# Changing a nanobody against a Providencia filamentous hemagglutinin domain protein

The target is a filamentous hemagglutinin N-terminal domain-containing protein from Providencia.

Target sequence: MILNEINSNSATTLNGMIEVAGGKAQVIVANASGITCNNCGFINTNRTTLTTGKVELANEGSIANYNVQQGKIAINGRLDTNSPTDLIARSVAINGI

Starting nanobody, numbered sequentially along the chain: QVQLVESGGGLVQAGGSLRLSCAASRSDVIVYIMGWYRQAPGKQRELVADIFSNGNTKYADSVKGRFTIARDNAKNTAYLQMNSLKPEDTAVYYCNALVMYRSLTNLWGQGTQVTVSS

Structure prediction before any mutation:
Amino acid sequence: MILNEINSNSATTLNGMIEVAGGKAQVIVANASGITCNNCGFINTNRTTLTTGKVELANEGSIANYNVQQGKIAINGRLDTNSPTDLIARSVAINGI
Amino acid sequence: QVQLVESGGGLVQAGGSLRLSCAASRSDVIVYIMGWYRQAPGKQRELVADIFSNGNTKYADSVKGRFTIARDNAKNTAYLQMNSLKPEDTAVYYCNALVMYRSLTNLWGQGTQVTVSS
């Protein structure tokens, strides 16, 4: 599991491919300020989670919860990946819908 | 399981026309952007046309004015009308769709051969 939790006032914008080095892994991108994918993608992932929730870990290090208070996820154009993607936010727009 | 079912390829002489079809195998899914990519031997896969669920389209420069993409949202089906075909259009054409069925998934068709003879 690769957890990229951003604690900033700026939304995350993904404009290209994100590749996992080494063994295939789950990737989590968390930013309460929002996430936008503009023809983004993921390589060498088995599952991807995009969330505006604060990630809450269990004692053993697994995900216990995503605490979502705000934020939008937008997917503009294509999402180039061979693995399933979960979107967890207060609002979600996929190709404007 | 959701699949993309493709049809409509074949052999045609230069200047001819073909129509490709691509349908999602289930009606209880949400289908967003649909489109086609193509891959000629020894080349990388390239975008041909996209169509969004609201009807907006995008075309590769090499096919503008010759190809038209359309969709029937009630059938989760896209169509690619290919007119004024050239030998350079010879490739395997792959349907692609962004689909929500529990998770957001990027689906690919198995590919349809299009061959344009001089």

All structures and effects of sequence changes described here are computed predictions, not measurements.

1. What does L104I do in the nanobody's CDR3 loop? Predicted binding is reduced, and the starting design remains the current lead. L104 rests against target L79, T85 and I94, and its backbone hydrogen-bonds to that of T85. With isoleucine, the nanobody cannot be placed reliably on the target. Both side chains are hydrophobic and equal in size, so shape probably matters: isoleucine branches closer to the backbone.

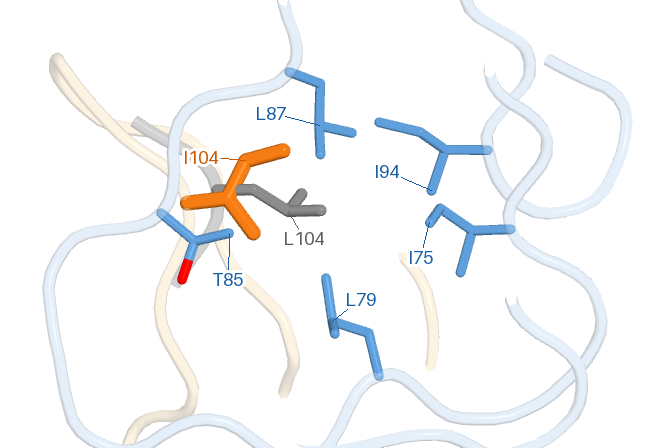
L104I near target L79, T85 and I94, with the old side chain in gray, the new one in orange and target residues in blue. Each close-up shows one of several predicted models, with close polar atoms joined by dashes; a bond that most other predictions lack is treated as absent in the text.

2. How does L104T+N106T fare? It brings a large predicted loss and is dropped. Threonine is shorter and more polar than the leucine that reaches target L79 and I94, while binder N106 only grazes the target's R78 to T81 stretch. No dependable binding arrangement emerges. Losing the leucine is a plausible cause, though the two changes cannot be separated.

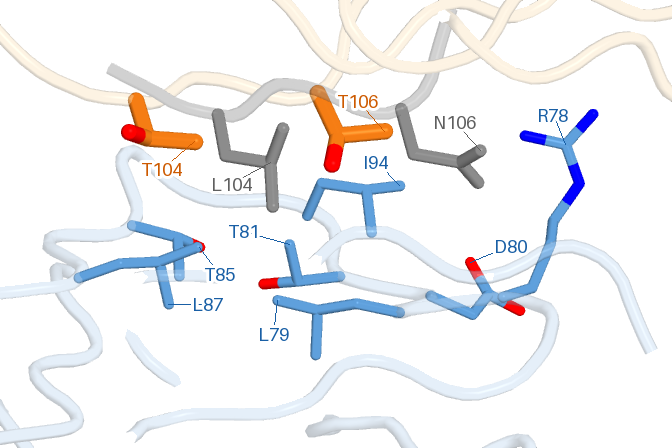
L104T+N106T with target R78 to T81, T85, L87 and I94.

3. What follows from F52R in CDR2? Predicted affinity falls sharply, so F52 stays. Its ring lies against target G77 and N95, whereas the arginine variant has no well-defined position on the target. Glycine leaves its backbone exposed to a flat ring, and a flexible, positive side chain may suit that surface poorly, especially next to target R78.

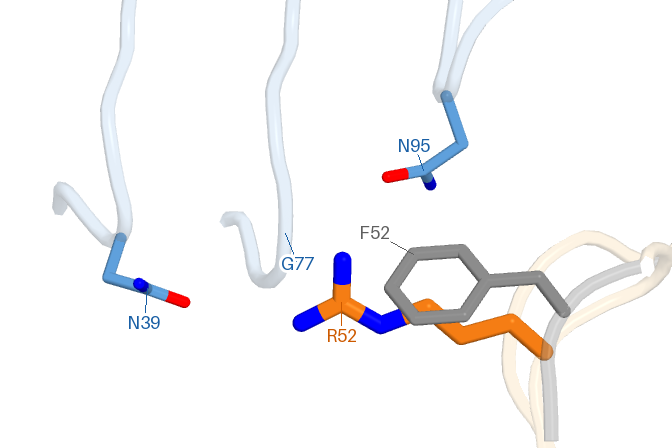
F52R beside target N39, G77 and N95.

4. What is the effect of D50S+L104K? The predicted effect is strongly negative, and neither change is kept. Binder D50 forms a salt bridge with target R78 that serine cannot make, and lysine puts a charge where L104 meets hydrophobic target side chains. Either could explain why the modelled complex becomes uncertain.

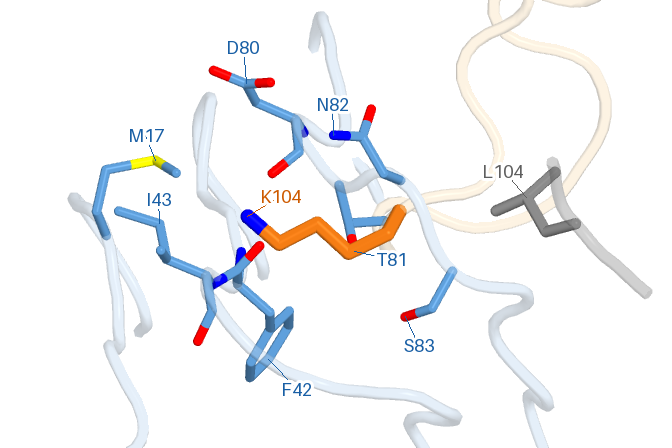
L104K, with the variant overlaid on the earlier design's pose, shown with target M17, F42, I43 and D80 to S83.

5. Does Y32S+S103Y alter the prediction? Predicted binding is essentially unchanged, and the current lead stands. Binder position 32 trades contact with target I94 for a hydrogen bond to N95, while position 103 trades a hydrogen bond to target D86 for contact with P84. Binder I30 and M100 now touch target I97 and I94 respectively, and binder L104 shifts its packing from target T85 to L87. These exchanges may roughly cancel.

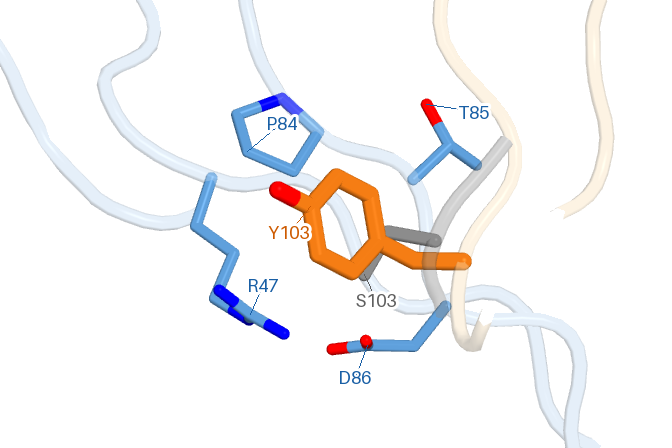
S103Y with target R47, P84, T85 and D86.

6. What happens with I33Q in CDR1? This change is predicted to boost binding, and the variant becomes the current lead. I33 lies against target R78 and makes a backbone hydrogen bond to N95, whereas glutamine only skims both. However, binder D50 and F52 now press against target R78, and binder L104 reaches target L87. The benefit may therefore come from letting other residues settle closer, since the glutamine itself makes little contact.

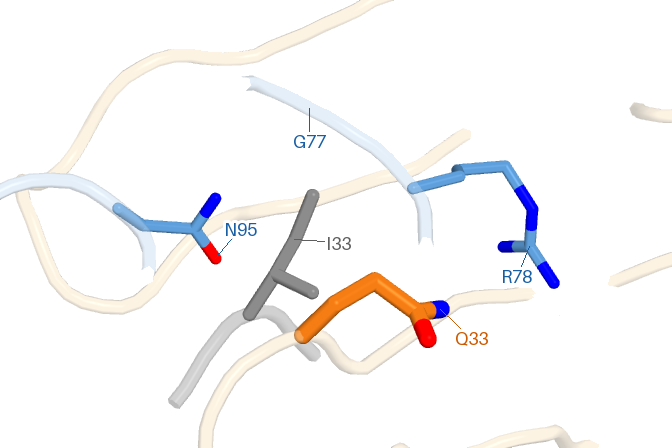
I33Q beside target G77, R78 and N95.

7. How does S53K in CDR2 compare? Predicted affinity holds about level, so the variant is not adopted. Serine hardly reaches target I94, N95 and I97, but the longer lysine lies against I97. Binder Q33 also gains contact with target R78 and a hydrogen bond to the L79 backbone, and binder S103 bonds to target R47. Extra contacts do not always add up to a predicted gain.

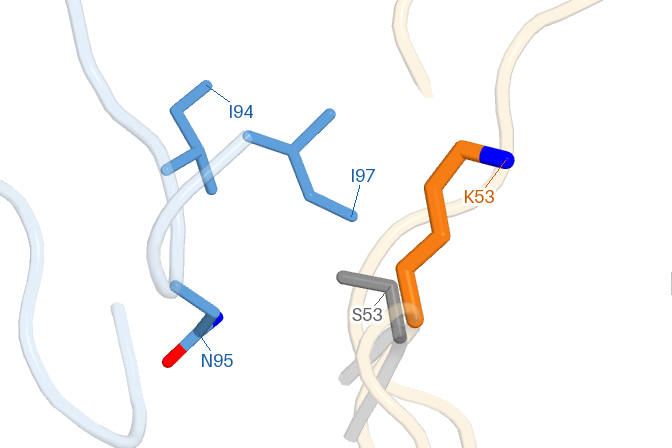
S53K near target I94, N95 and I97.

8. What does F52G do? It is predicted to diminish binding and is set aside. Removing the ring gives up its contacts with target G77, R78 and N95, leaving a glycine that just brushes I97. Binder N56 picks up contact and a hydrogen bond with target I97, and binder Q33 meets target R78, but these apparently cannot replace a broad aromatic surface.

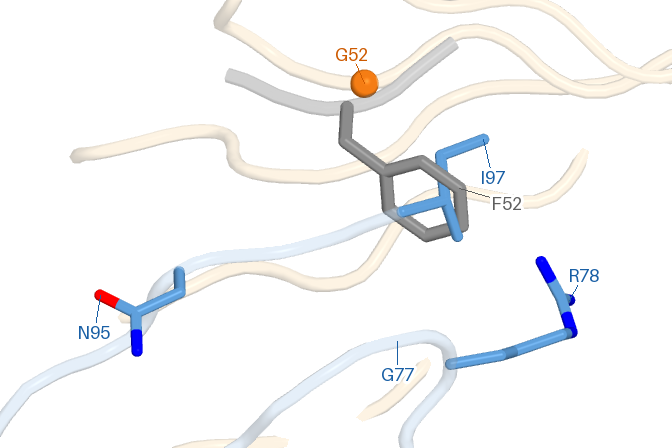
F52G with target G77, R78, N95 and I97.

9. What comes of R102G in CDR3? The predicted effect is neutral, and R102 is retained. Neither residue contacts the target consistently, which probably explains why so drastic a swap is tolerated. The neighboring binder S103 gains hydrogen bonds to target R47 and D86 without shifting the outcome.

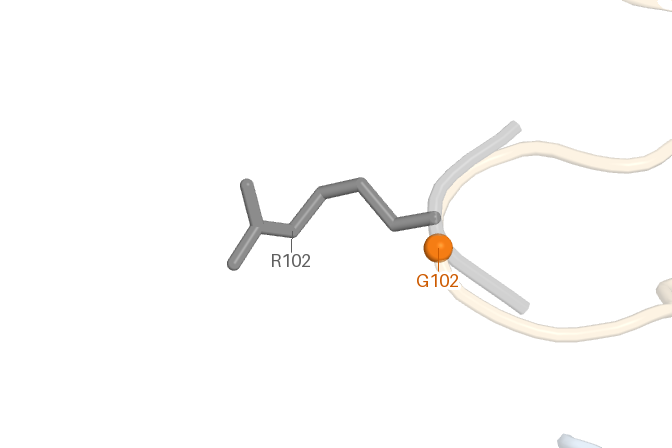
R102G, with no target residue close enough to draw.

10. How does the design respond to I30T in CDR1? Predicted binding stays about the same, and the change is not carried forward. Neither isoleucine nor threonine has a lasting contact with the target here, so the added polarity seems to matter little to the interface.

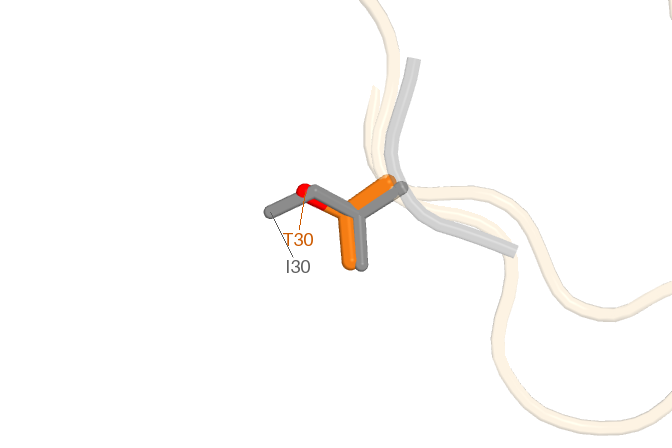
I30T, with no target residue within drawing range.

11. What about S103T? There is no appreciable predicted gain or loss, and the current lead is kept. Serine in the current lead sits against target P84, and threonine does the same. The extra methyl group appears to fit without adding a useful interaction.

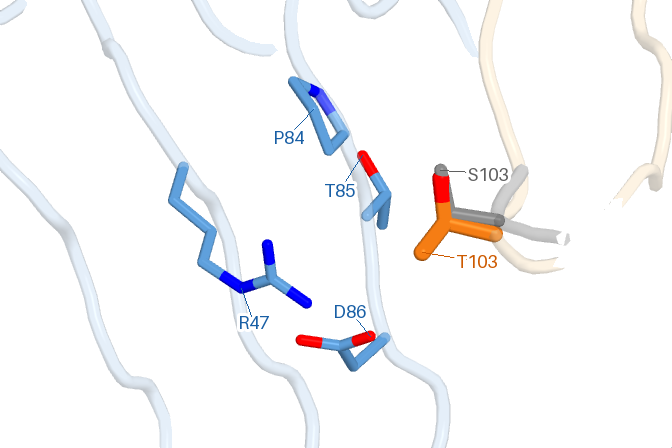
S103T beside target R47, P84, T85 and D86.

12. What is the result of N106Y? Predicted binding is greatly reduced, so N106 stays. In the current lead, this asparagine nestles against target T81, pairs with it backbone to backbone, and makes a further hydrogen bond to its backbone. The tyrosine variant cannot be positioned with confidence. A bulky ring probably cannot reproduce the close polar fit of a small amide.

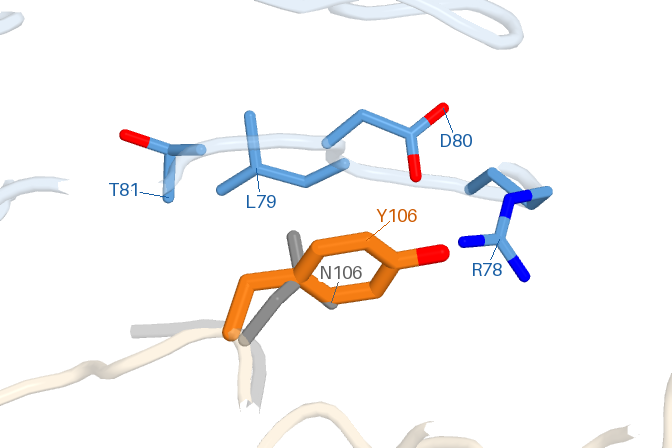
N106Y, with the variant overlaid on the earlier design's pose, near target R78 to T81.

13. How does F52Y+T105Q turn out? Predicted affinity falls, and the pair is discarded. Tyrosine keeps the ring's contacts with target G77, R78 and N95. Binder position 105 remains at the margin, grazing target P84 instead of T81, N82 and S83. The contacts do not explain the loss or show which change causes it.

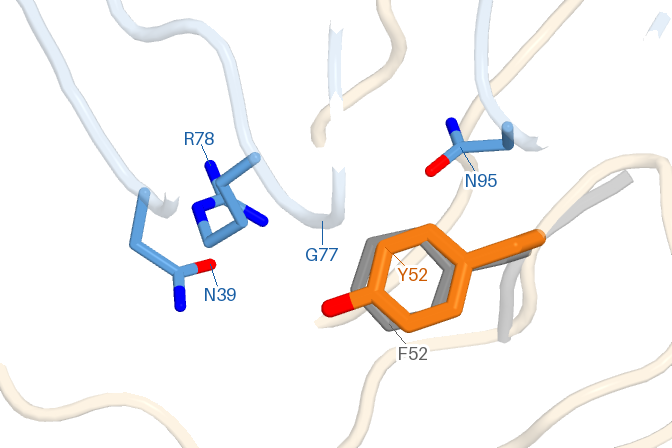
F52Y with target N39, G77, R78 and N95.

14. What does S103D+L104A do? The result is a large predicted loss, leaving the current lead in place. Binder S103 touches target P84, while L104 pairs with the target's T85 backbone and fits against T85, L87 and I94. The variant has no trustworthy placement. Alanine is probably too short to fill the leucine's space, though this pair isolates neither change.

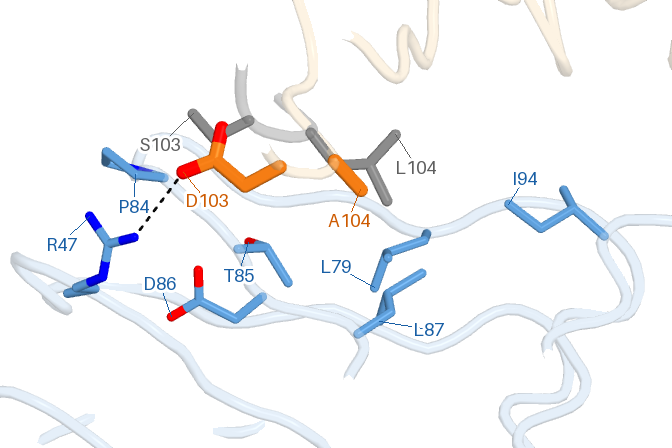
S103D+L104A among target R47, L79, P84 to L87 and I94.

15. What happens with F52Y+T105S? The predicted effect is negative, and neither change is kept. Tyrosine again covers target G77, R78 and N95, while serine scarcely reaches T81 and S83. Binder Q33 and W108 gain hydrogen bonds to the target's L79 backbone and N82 respectively, but binder L104 loses target I94. Because variant 13 shares F52Y, suspicion falls on the added hydroxyl, although both variants also replace T105.

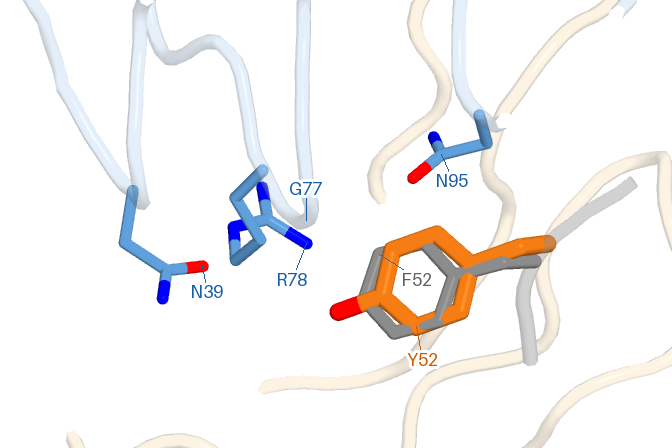
F52Y beside target N39, G77, R78 and N95.

16. How does S53K+S103D fare? Predicted binding is improved, and this variant becomes the current lead. K53 lies against target I97, and D103 forms a salt bridge with target R47 while keeping contact with P84, despite the like charge of target D86 nearby. Binder Q33 engages target R78 and the L79 backbone, and binder T105 bonds to the target's S83 backbone. Binder L104 and N106 lose their packing against target I94 and T81 respectively. Since S53K alone is neutral in variant 7, the aspartate appears to make the difference, plausibly through its salt bridge. Whether it needs K53 is untested.

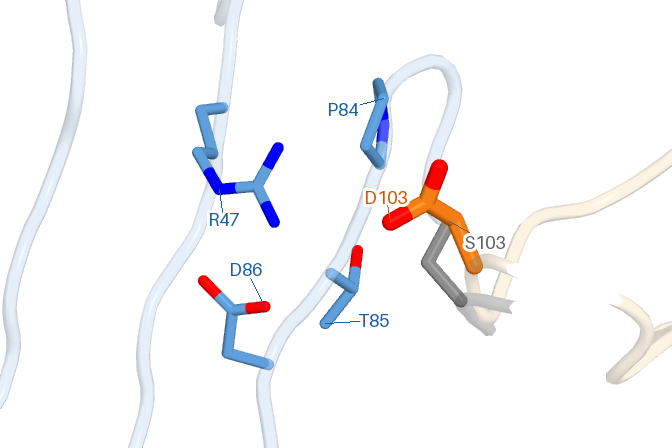
S103D with target R47, P84, T85 and D86.

17. What follows from Y32F+L98M? Predicted affinity falls steeply, and the pair is dropped. Phenylalanine keeps the contact with target I94, and methionine touches target R78 as well as L79. Binder L104 and N106 gain interactions with target L79, but binder Q33 and D50 stop packing against target R78, and Q33 loses its bond to the L79 backbone. Methionine may disturb the fit around R78, although loss of the tyrosine hydroxyl could also contribute.

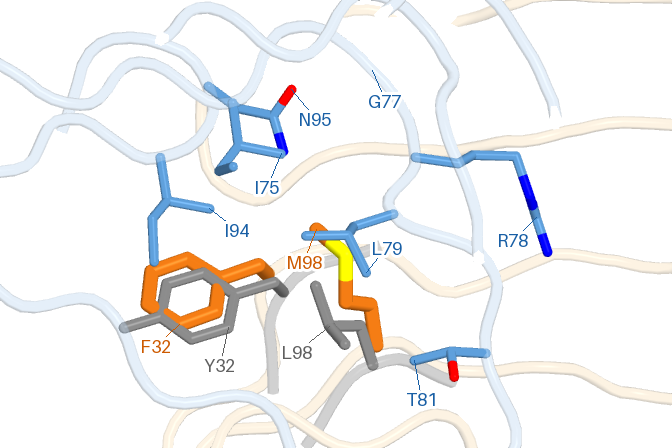
Y32F+L98M near target G77, R78, L79, I94 and N95.

18. What does N106Y do alongside K53 and D103? It is predicted to diminish binding severely, and the asparagine is retained. N106 still makes its hydrogen bonds to the target's T81 backbone in the current lead, and with tyrosine the binding arrangement is again uncertain. The agreement with variant 12 suggests a local requirement that the other changes do not relieve.

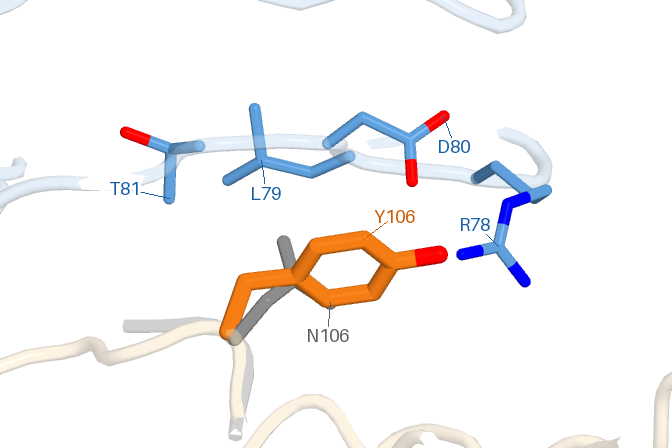
N106Y, with the variant superimposed on the earlier design's pose, beside target R78 to T81.

19. What is the effect of F52Y+L104G? Predicted binding is much reduced, and the current lead stands. Binder F52 covers target G77, R78 and N95, and L104 meets target T85 and L87, but the variant yields no reliable complex. Glycine removes the leucine side chain and may loosen the backbone that pairs with T85. The other F52Y variants keep a defined position, which points toward L104G without proving it.

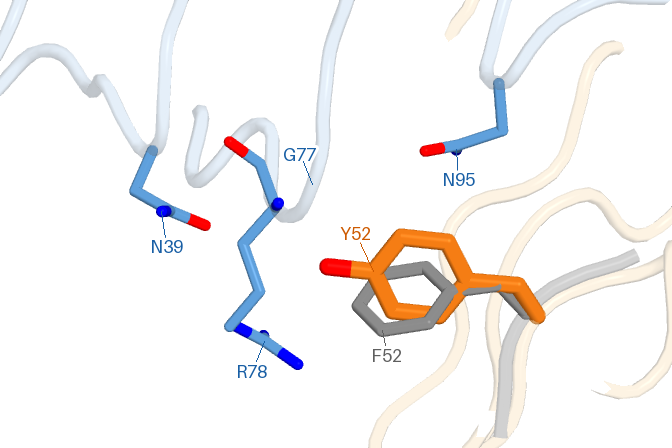
F52Y, with the variant overlaid on the earlier design's pose, near target N39, G77, R78 and N95.

The best design overall is variant 16, which carries I33Q+S53K+S103D. It shows a large predicted gain over the starting nanobody, and its interface is modelled with moderate confidence.

Final sequence: QVQLVESGGGLVQAGGSLRLSCAASRSDVIVYQMGWYRQAPGKQRELVADIFKNGNTKYADSVKGRFTIARDNAKNTAYLQMNSLKPEDTAVYYCNALVMYRDLTNLWGQGTQVTVSS

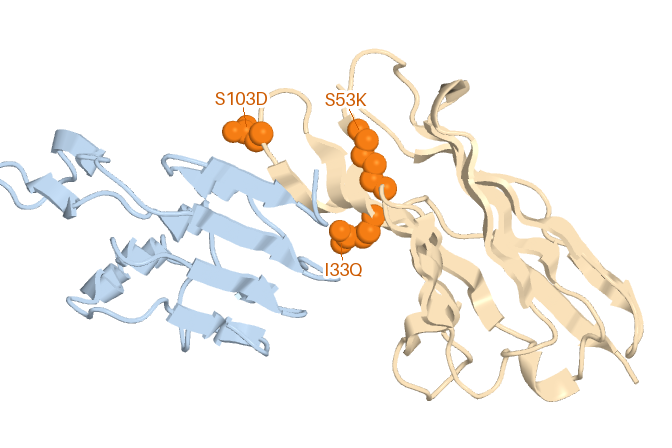
The whole final complex, with the target in pale blue, the binder in pale orange and the side chains changed by I33Q+S53K+S103D as orange spheres.

The predictions favor a binder that surrounds target R78, with an acidic D50 for the salt bridge, hydrogen bonds from Y37 and N96, and phenylalanine at 52 extending over target G77 and N95. Glutamine is preferred to isoleucine at binder position 33. In CDR3, they favor leucine at 104 against the target strand bearing T85 and L87, asparagine at 106 along the target's T81 backbone, and aspartate at 103 facing target R47, at least when lysine occupies binder position 53.

Binder positions 30 and 102 tolerate the changes tried but offer no predicted gain. The predictions argue against arginine or glycine at 52, tyrosine at 106, and replacing L104, since every variant lacking that leucine fares worse. They also disfavor Y32F+L98M and F52Y paired with T105Q or T105S, so even a conservative change near target R78 calls for caution.